The starting design is an 83-residue helical minibinder that sits with its second helix along the surface of acylphosphatase and its third helix touching one edge of the site.

Target sequence: MSDDERATSDDGRVRAHVHVTGRVQGVFYRASTRDAARERGVDGWVRNLDDGRVEAVFEGPGDAVEAMVEWCETGSPAASVEGVDVASEAPEGITGFEIRR

Starting binder sequence: SLEITEEALKEVKELKEQIKQIKEQVKQGKVSKKLYNKAENIEVSIFDIMKKYNYYSLPNSAKKEFKKLIEEYIELSELLEQQ

A model of the two together, with the target as the first chain:
């Protein structure tokens, strides 16, 4: 597999797996994340975790995914974000951005 | 338009009723994962209808009903945190 072939088959996609801590549930964070991601052409999902955190996956162009990770530091207007943990993952080919259970 | 405002208020009323029903179930001790999921969906629905109907362009009377809906949701959210 050539380097050129690998670069074109990736389409420059990256995947970030994010966990957000703070007052981030009950403040419209998930809906705001979905809108922000869709506006930027970022695929993935967002959900509330039972421990009070928000979990998200952003997949798409590197600059767009980085913009979404940066957006998570602020979140929705009512949110009070205390931390954003980011892990890089191999893209999985997810399409669209949705709120999960 | 008047039609858009009427549609918006209908959806507000439906969400207010759903919040009331969840509050009643919580008071009866019937809290479950399914009930939490239902409340989480209401949060998303409120955001969606504010965007769908372009909240800032609505008459002040309709904006007041949205504000009441949001207040009722916040009360529900606080109640659920205490469970």
């Amino acid at each position: 597999m050539s380097d050129d072939e690998r670069a074109t088959s990736d389409d420059g996609r990256v995947r970030a797996h994010v966990h957000v801590t703070g007052r981030v549930q009950g403040v419209f964070y998930r809906a705001s994340t979905r809108d922000a991601a869709r506006e930027r052409g970022v695929d993935g999902w967002v959900r509330n975790l039972d421990d009070g955190r928000v979990e998200a996956v952003f997949e798409g162009p590197g600059d767009a995914v980085e913009a979404m990770v940066e957006w998570c530091e602020t979140g929705s207007p009512a949110a009070s974000v205390e931390g954003v943990d980011v892990a890089s993952e191999a893209p999985e080919g997810i399409t669209g951005f949705e709120i999960r259970r | 338009s008047l039609e858009i405002t009427e549609e918006a208020l209908k959806e507000v009323k439906e969400l207010k009723e759903q919040i009331k029903q969840i509050k009643e179930q919580v008071k009866q001790g019937k809290v479950s994962k399914k009930l939490y999921n239902k409340a989480e969906n209401i949060e998303v629905s409120i955001f969606d209808i504010m965007k769908k109907y372009n909240y800032y362009s609505l008459p002040n009377s309709a904006k007041k009903e949205f504000k009441k809906l949001i207040e009722e949701y916040i009360e529900l959210s606080e109640l659920l945190e205490q469970q």

All structures and outcomes described here are computational predictions, and none has been checked by experiment.

The site comprises a target loop (Gln25 to Phe28), the helix that follows it, and neighboring strand and loop residues. On the binder's second helix, Glu40 and Glu43 form salt bridges with target Arg30, Val44 rests on target Ile99, and Ile46 and Phe47 lie against target Phe28. Farther along, binder Asp48 and Lys51 pair with target Arg34 and Asp35, respectively. From the third helix, Tyr73 meets target Gly26. Each round applies substitutions to the best design so far, called the reference, and is compared with it.

Round 1 changes Glu43 to Met and Lys51 to Thr, and predicted affinity falls sharply. In the reference, Glu43 hydrogen-bonds to the backbone of target Val27 and Phe28 while pairing with Arg30, and Lys51 pairs with target Asp35. Methionine has no carboxylate, and threonine is short and uncharged. The variant has no reliable binding pose, and either loss could be responsible.

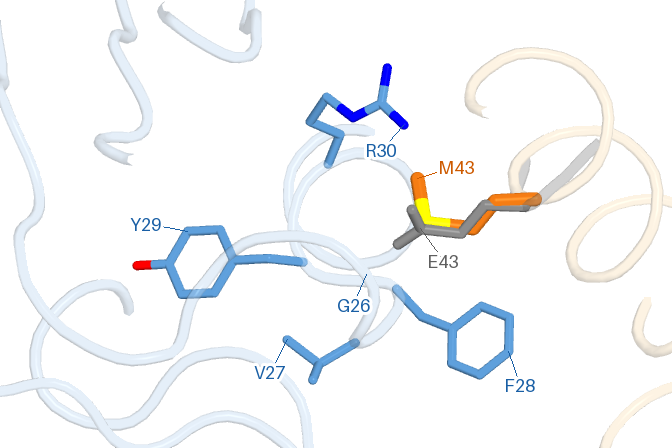
Glu43 to Met, overlaid on the reference pose near target Gly26 to Arg30, with the old side chain gray, the new one orange and target residues blue. Throughout, dashed lines are the polar contacts of just the one model drawn; a bond that most other predictions lack is treated as absent in the text.

In round 2, Ile46 to Lys with Tyr73 to Arg scores far below the reference. The original side chains cover target Phe28 and Gly26, respectively. Placing positive charges against this largely nonpolar patch is probably costly, although no dependable pose emerges to show how.

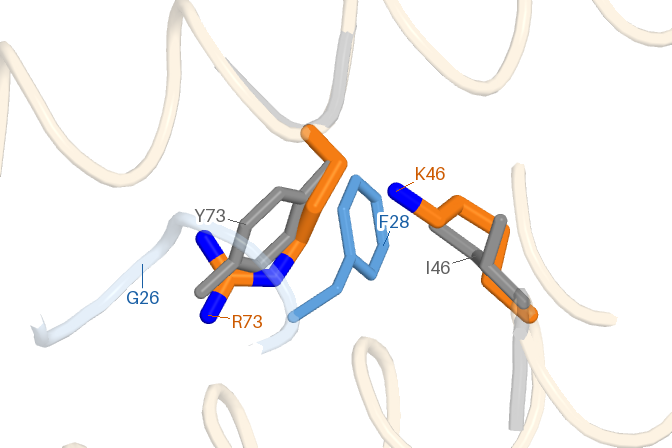
Ile46 to Lys and Tyr73 to Arg, overlaid on the reference pose beside target Gly26 and Phe28.

Round 3 combines Glu40 to Asp with Glu43 to Met, and predicted affinity drops steeply. The binder cannot be placed with confidence. The first substitution keeps a negative charge available for target Arg30, whereas the second removes the group that binds the loop backbone. Met43 is shared with round 1 and is the likelier cause, though it is not tested alone.

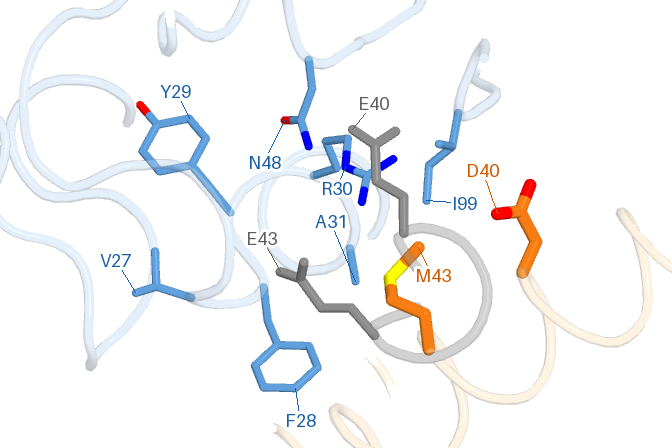
Glu40 to Asp and Glu43 to Met, with target Val27 to Ala31, Asn48 and Ile99.

Round 4 substitutes Glu81 to Gln, which scores above the reference. This position, near the end of the third helix, makes no consistent contact with the target in either form. Elsewhere, binder Lys51 stops packing against target Asp35. The contacts do not explain the gain, but Gln81 is carried forward.

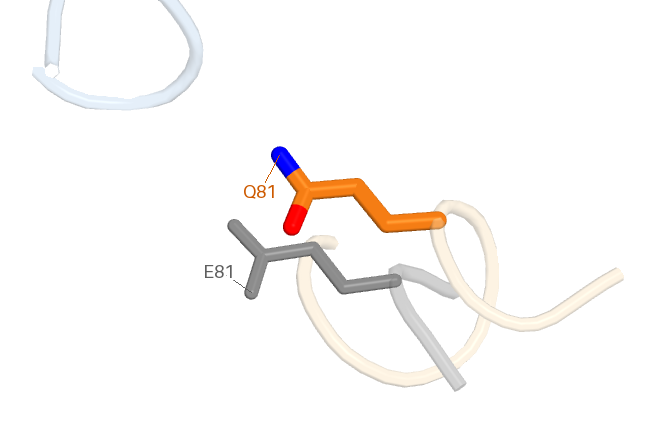
Glu81 to Gln, with no target residue near enough to be drawn.

With Glu40 to Arg and Val44 to Leu in round 5, predicted affinity falls a long way. Glu40 had paired with target Arg30 and hydrogen-bonded to target Asn48, so arginine would set like charges side by side. Leucine also adds bulk where Val44 meets target Ile99. Both are plausible liabilities, and the variant finds no convincing pose.

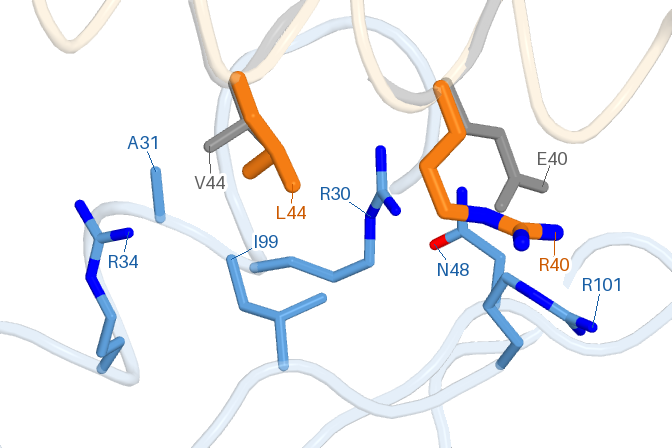
Glu40 to Arg and Val44 to Leu, overlaid on the reference pose near target Arg30, Asn48 and Ile99.

Round 6 introduces Glu40 to Asp and Ser77 to His, and predicted affinity rises. The shorter Asp40 gives up target Asn48 but retains the salt bridge, packing and backbone hydrogen bond with Arg30. Ser77 only grazed target Gly26, whereas the histidine ring lies against both Gln25 and Gly26. Fuller coverage of the loop may outweigh the lost contact, although this round cannot separate the substitutions. Both enter the reference.

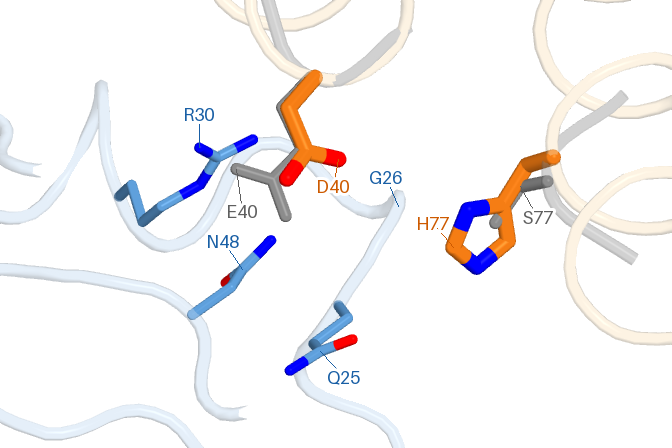
Glu40 to Asp and Ser77 to His, with target Gln25, Gly26, Arg30 and Asn48.

In round 7, Val44 to Met scores below the reference. Methionine still touches target Ile99, and binder Ile70 now reaches target Phe28. However, binder Asp40 loses its packing and backbone hydrogen bond with target Arg30, and Glu43 loses a hydrogen bond that the reference makes to the target Gly26 backbone. The longer side chain appears to shift the helix enough to disturb these polar contacts.

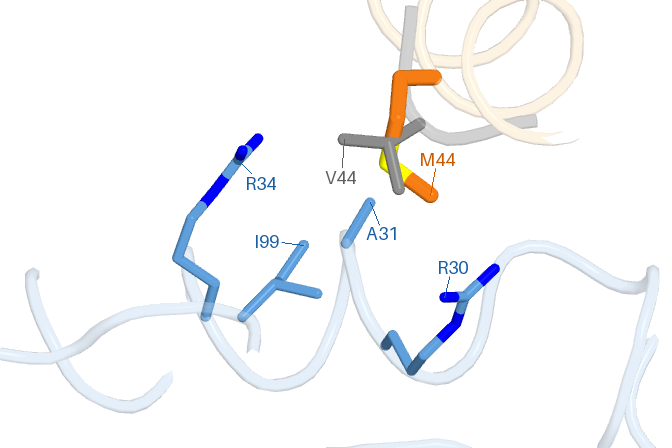
Val44 to Met, with target Arg30, Ala31, Arg34 and Ile99.

Round 8 changes Phe47 to Leu, and the result is a large fall in predicted affinity. The phenylalanine ring spans target Phe28, Ala31, Ser32 and Asp35, linking the loop to the helix. Leucine is also hydrophobic but offers a smaller, nonplanar surface. The absence of a trustworthy pose suggests that this position depends on size and shape as well as hydrophobicity.

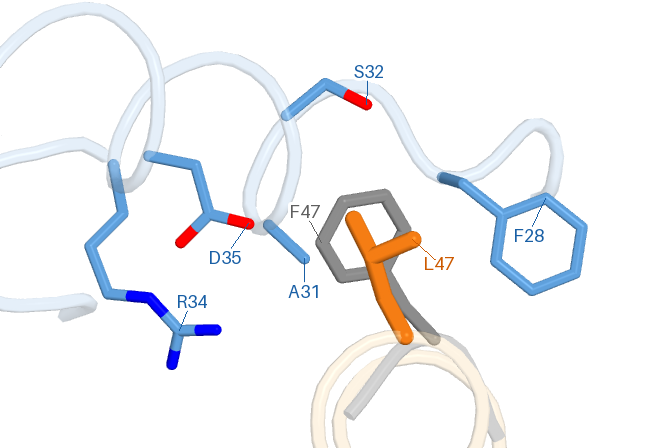
Phe47 to Leu, with target Phe28, Ala31, Ser32, Arg34 and Asp35.

Glu43 to Leu, in round 9, scores far below the reference. The glutamate there hydrogen-bonds to the backbone of target Gly26, Val27 and Phe28 and pairs with Arg30. Leucine can do neither, and the complex is no longer confidently predicted. This single substitution supports the inference that the loop's backbone amides and the adjacent arginine form a pocket suited to an anion.

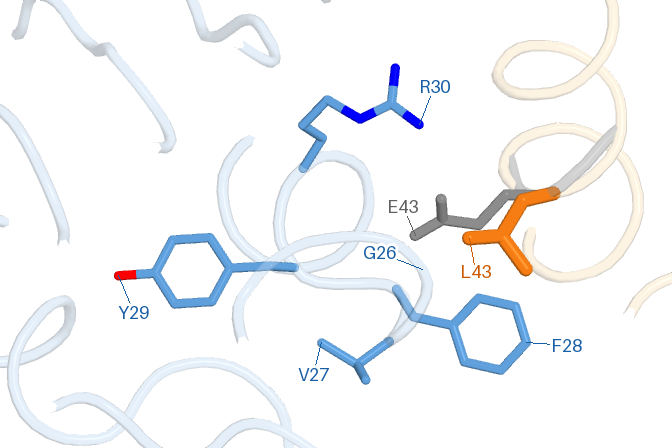
Glu43 to Leu, with target Gly26 to Arg30.

Round 10 pairs Glu43 to Tyr with Ile46 to Arg, and predicted affinity declines sharply. Tyrosine can hydrogen-bond, but it is bulky and lacks the charge that glutamate presents to the target loop and Arg30. Arginine replaces a nonpolar contact with target Phe28. No reliable pose results, and the loss of Glu43 could be sufficient to explain this.

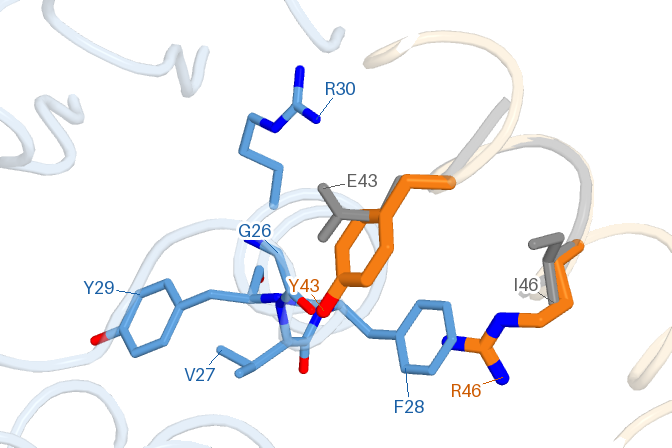
Glu43 to Tyr and Ile46 to Arg, overlaid on the reference pose beside target Gly26 to Arg30.

In round 11, Asn37 to Trp with Val44 to Tyr scores far below the reference. The new rings keep the same target partners, Arg101 and Ile99 respectively, and binder Ile70 gains contact with target Phe28. Yet the backbone hydrogen bond from binder Asp40 to target Arg30 disappears, as does the bond between Glu43 and target Gly26. The resemblance to round 7 suggests crowding at position 44, though Trp37 may contribute.

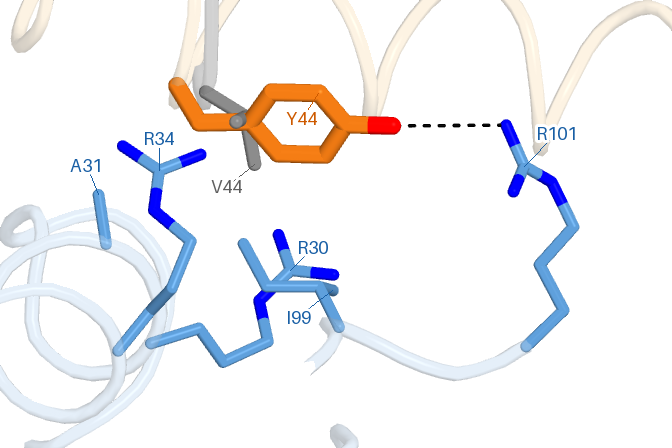
Val44 to Tyr, with target Arg30, Ala31, Arg34, Ile99 and Arg101.

Round 12 makes the substitutions Lys33 to Gln and Asp40 to Pro, and predicted affinity falls heavily. Gln33 loses the salt bridge that lysine makes with target Asp50. Pro40 preserves the backbone hydrogen bond to target Arg30 but neither packs nor pairs with it, and proline may also strain the helix. A new contact between binder Ile70 and target Phe28 does not compensate for the combined changes.

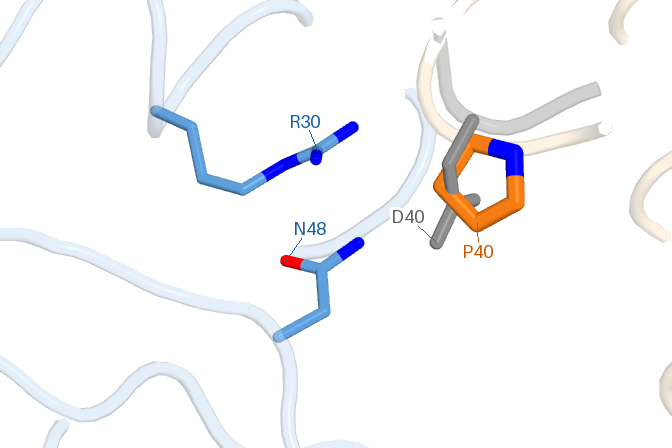
Asp40 to Pro, with target Arg30 and Asn48.

Val44 to Ala together with Ile46 to Val, in round 13, scores far below the reference. Both substitutions trim hydrophobic side chains, the first facing target Ile99 and the second target Phe28. The variant has no well-defined pose, perhaps because too little nonpolar surface remains to seat the helix.

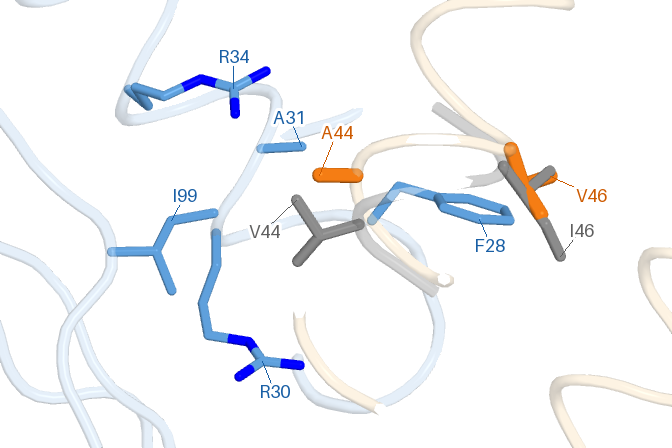
Val44 to Ala and Ile46 to Val, with target Phe28, Arg30, Ala31, Arg34 and Ile99.

Round 14 changes His77 to Asn, and predicted affinity falls. Where histidine lies against target Gln25 and Gly26, asparagine only brushes Gly26, much as the original serine did. This suggests that the ring's coverage of the loop is useful and contributed to the gain in round 6.

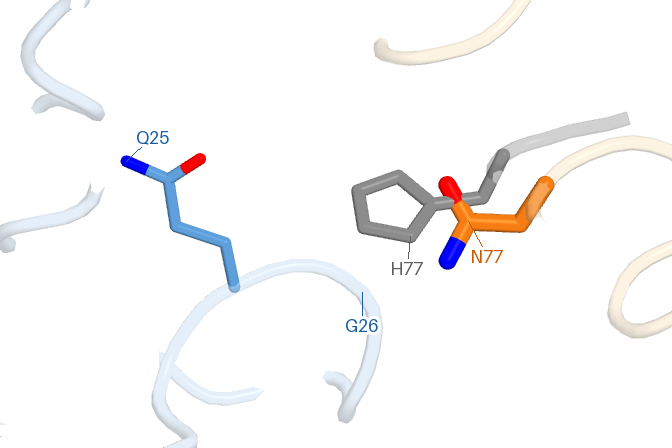
His77 to Asn, with target Gln25 and Gly26.

In round 15, Ile46 to Val alone leaves predicted affinity essentially unchanged. Valine still packs against target Phe28, so the extra carbon of isoleucine seems dispensable. The result also points to Ala44 as the main liability in round 13, unless the two truncations are harmful only together. The reference keeps Ile46.

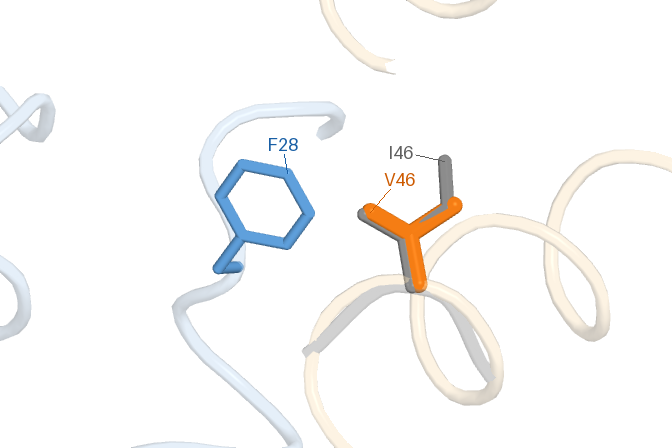
Ile46 to Val, with target Phe28.

Round 16 combines Ile46 to Leu with Phe47 to Val and scores far below the reference. Leu46 stays on target Phe28, while Val47 retains Phe28 and Ala31 but no longer reaches Ser32 or Asp35. Binder Ile70 and Tyr73 gain contact with target Phe28, but hydrogen bonds are lost between the Asp40 backbone and target Arg30, and between Glu43 and the target Val27 backbone. Given round 8, removal of the ring at position 47 is the likelier cause.

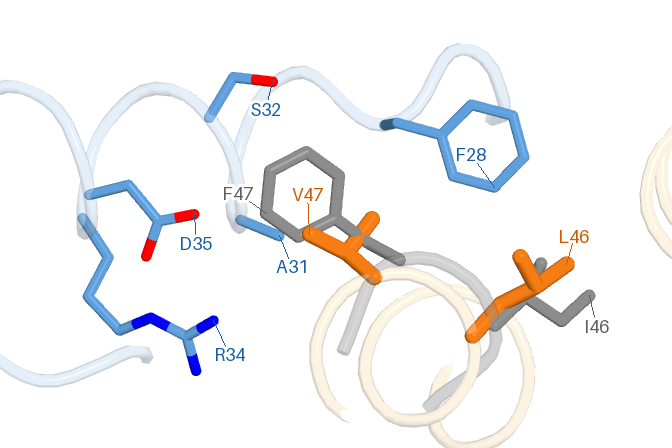
Ile46 to Leu and Phe47 to Val, with target Phe28, Ala31, Ser32, Arg34 and Asp35.

With Asn41 to Asp and Ile74 to Phe in round 17, predicted affinity rises markedly. Neither original residue makes a lasting contact with the target. Asp41 now forms a salt bridge with target Arg101, and Phe74 packs against target Phe28. Binder Ile70 also meets that ring, and Lys51 regains its packing on target Asp35. The added charge pair and the fuller enclosure of Phe28 are both plausible sources of the gain, and their shares are unresolved. Both substitutions are kept.

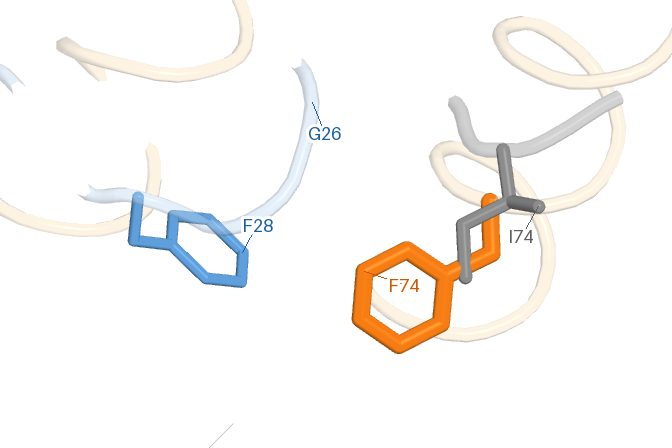
Ile74 to Phe, with target Gly26 and Phe28.

The round 17 design is the best overall. It carries Asp40, Asp41, Phe74, His77 and Gln81, scores far above the starting design, and has a confidently predicted interface in which His77 also hydrogen-bonds to the backbone of target Gln25.

Final binder sequence: SLEITEEALKEVKELKEQIKQIKEQVKQGKVSKKLYNKADDIEVSIFDIMKKYNYYSLPNSAKKEFKKLIEEYFELHELLQQQ

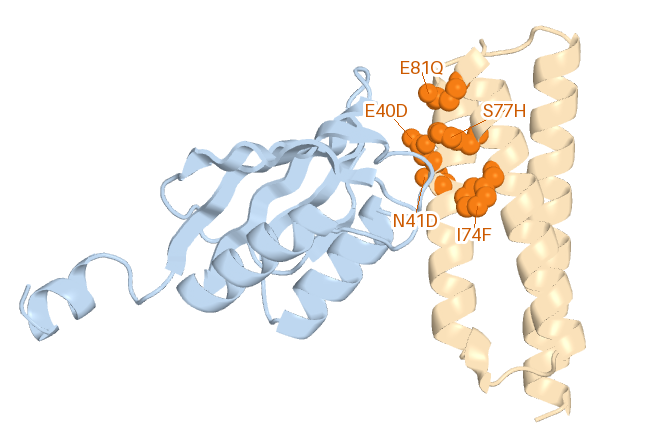
The final complex, with the target pale blue, the binder pale orange and side chains that differ from the start shown as orange spheres.

For this target, the predictions favor a binder anchored by a glutamate at position 43, which engages the target's loop backbone and Arg30, and a phenylalanine at position 47, which stretches from target Phe28 onto the adjoining helix. Around target Phe28 they favor a nonpolar enclosure, with isoleucine or valine at binder position 46 joined by Ile70 and Phe74. Tyr73 and His77 cover the loop near target Gly26. At position 44, facing target Ile99, valine fares best, and neither larger nor smaller replacements appear to fit.

The surrounding charges are best matched with their opposites. In the favored design, binder Asp40, Asp41 and Asp48 face target Arg30, Arg101 and Arg34, while Lys33 and Lys51 face target Asp50 and Asp35, although none of these pairs is tested in isolation. The predictions argue against neutralizing position 43, shrinking position 47 or 77, and resizing position 44. On the less direct evidence of paired substitutions, they also disfavor arginine or proline at position 40 and positive charges against target Phe28 and Gly26. Added packing appears most useful when it leaves the polar contacts of binder positions 40 and 43 in place.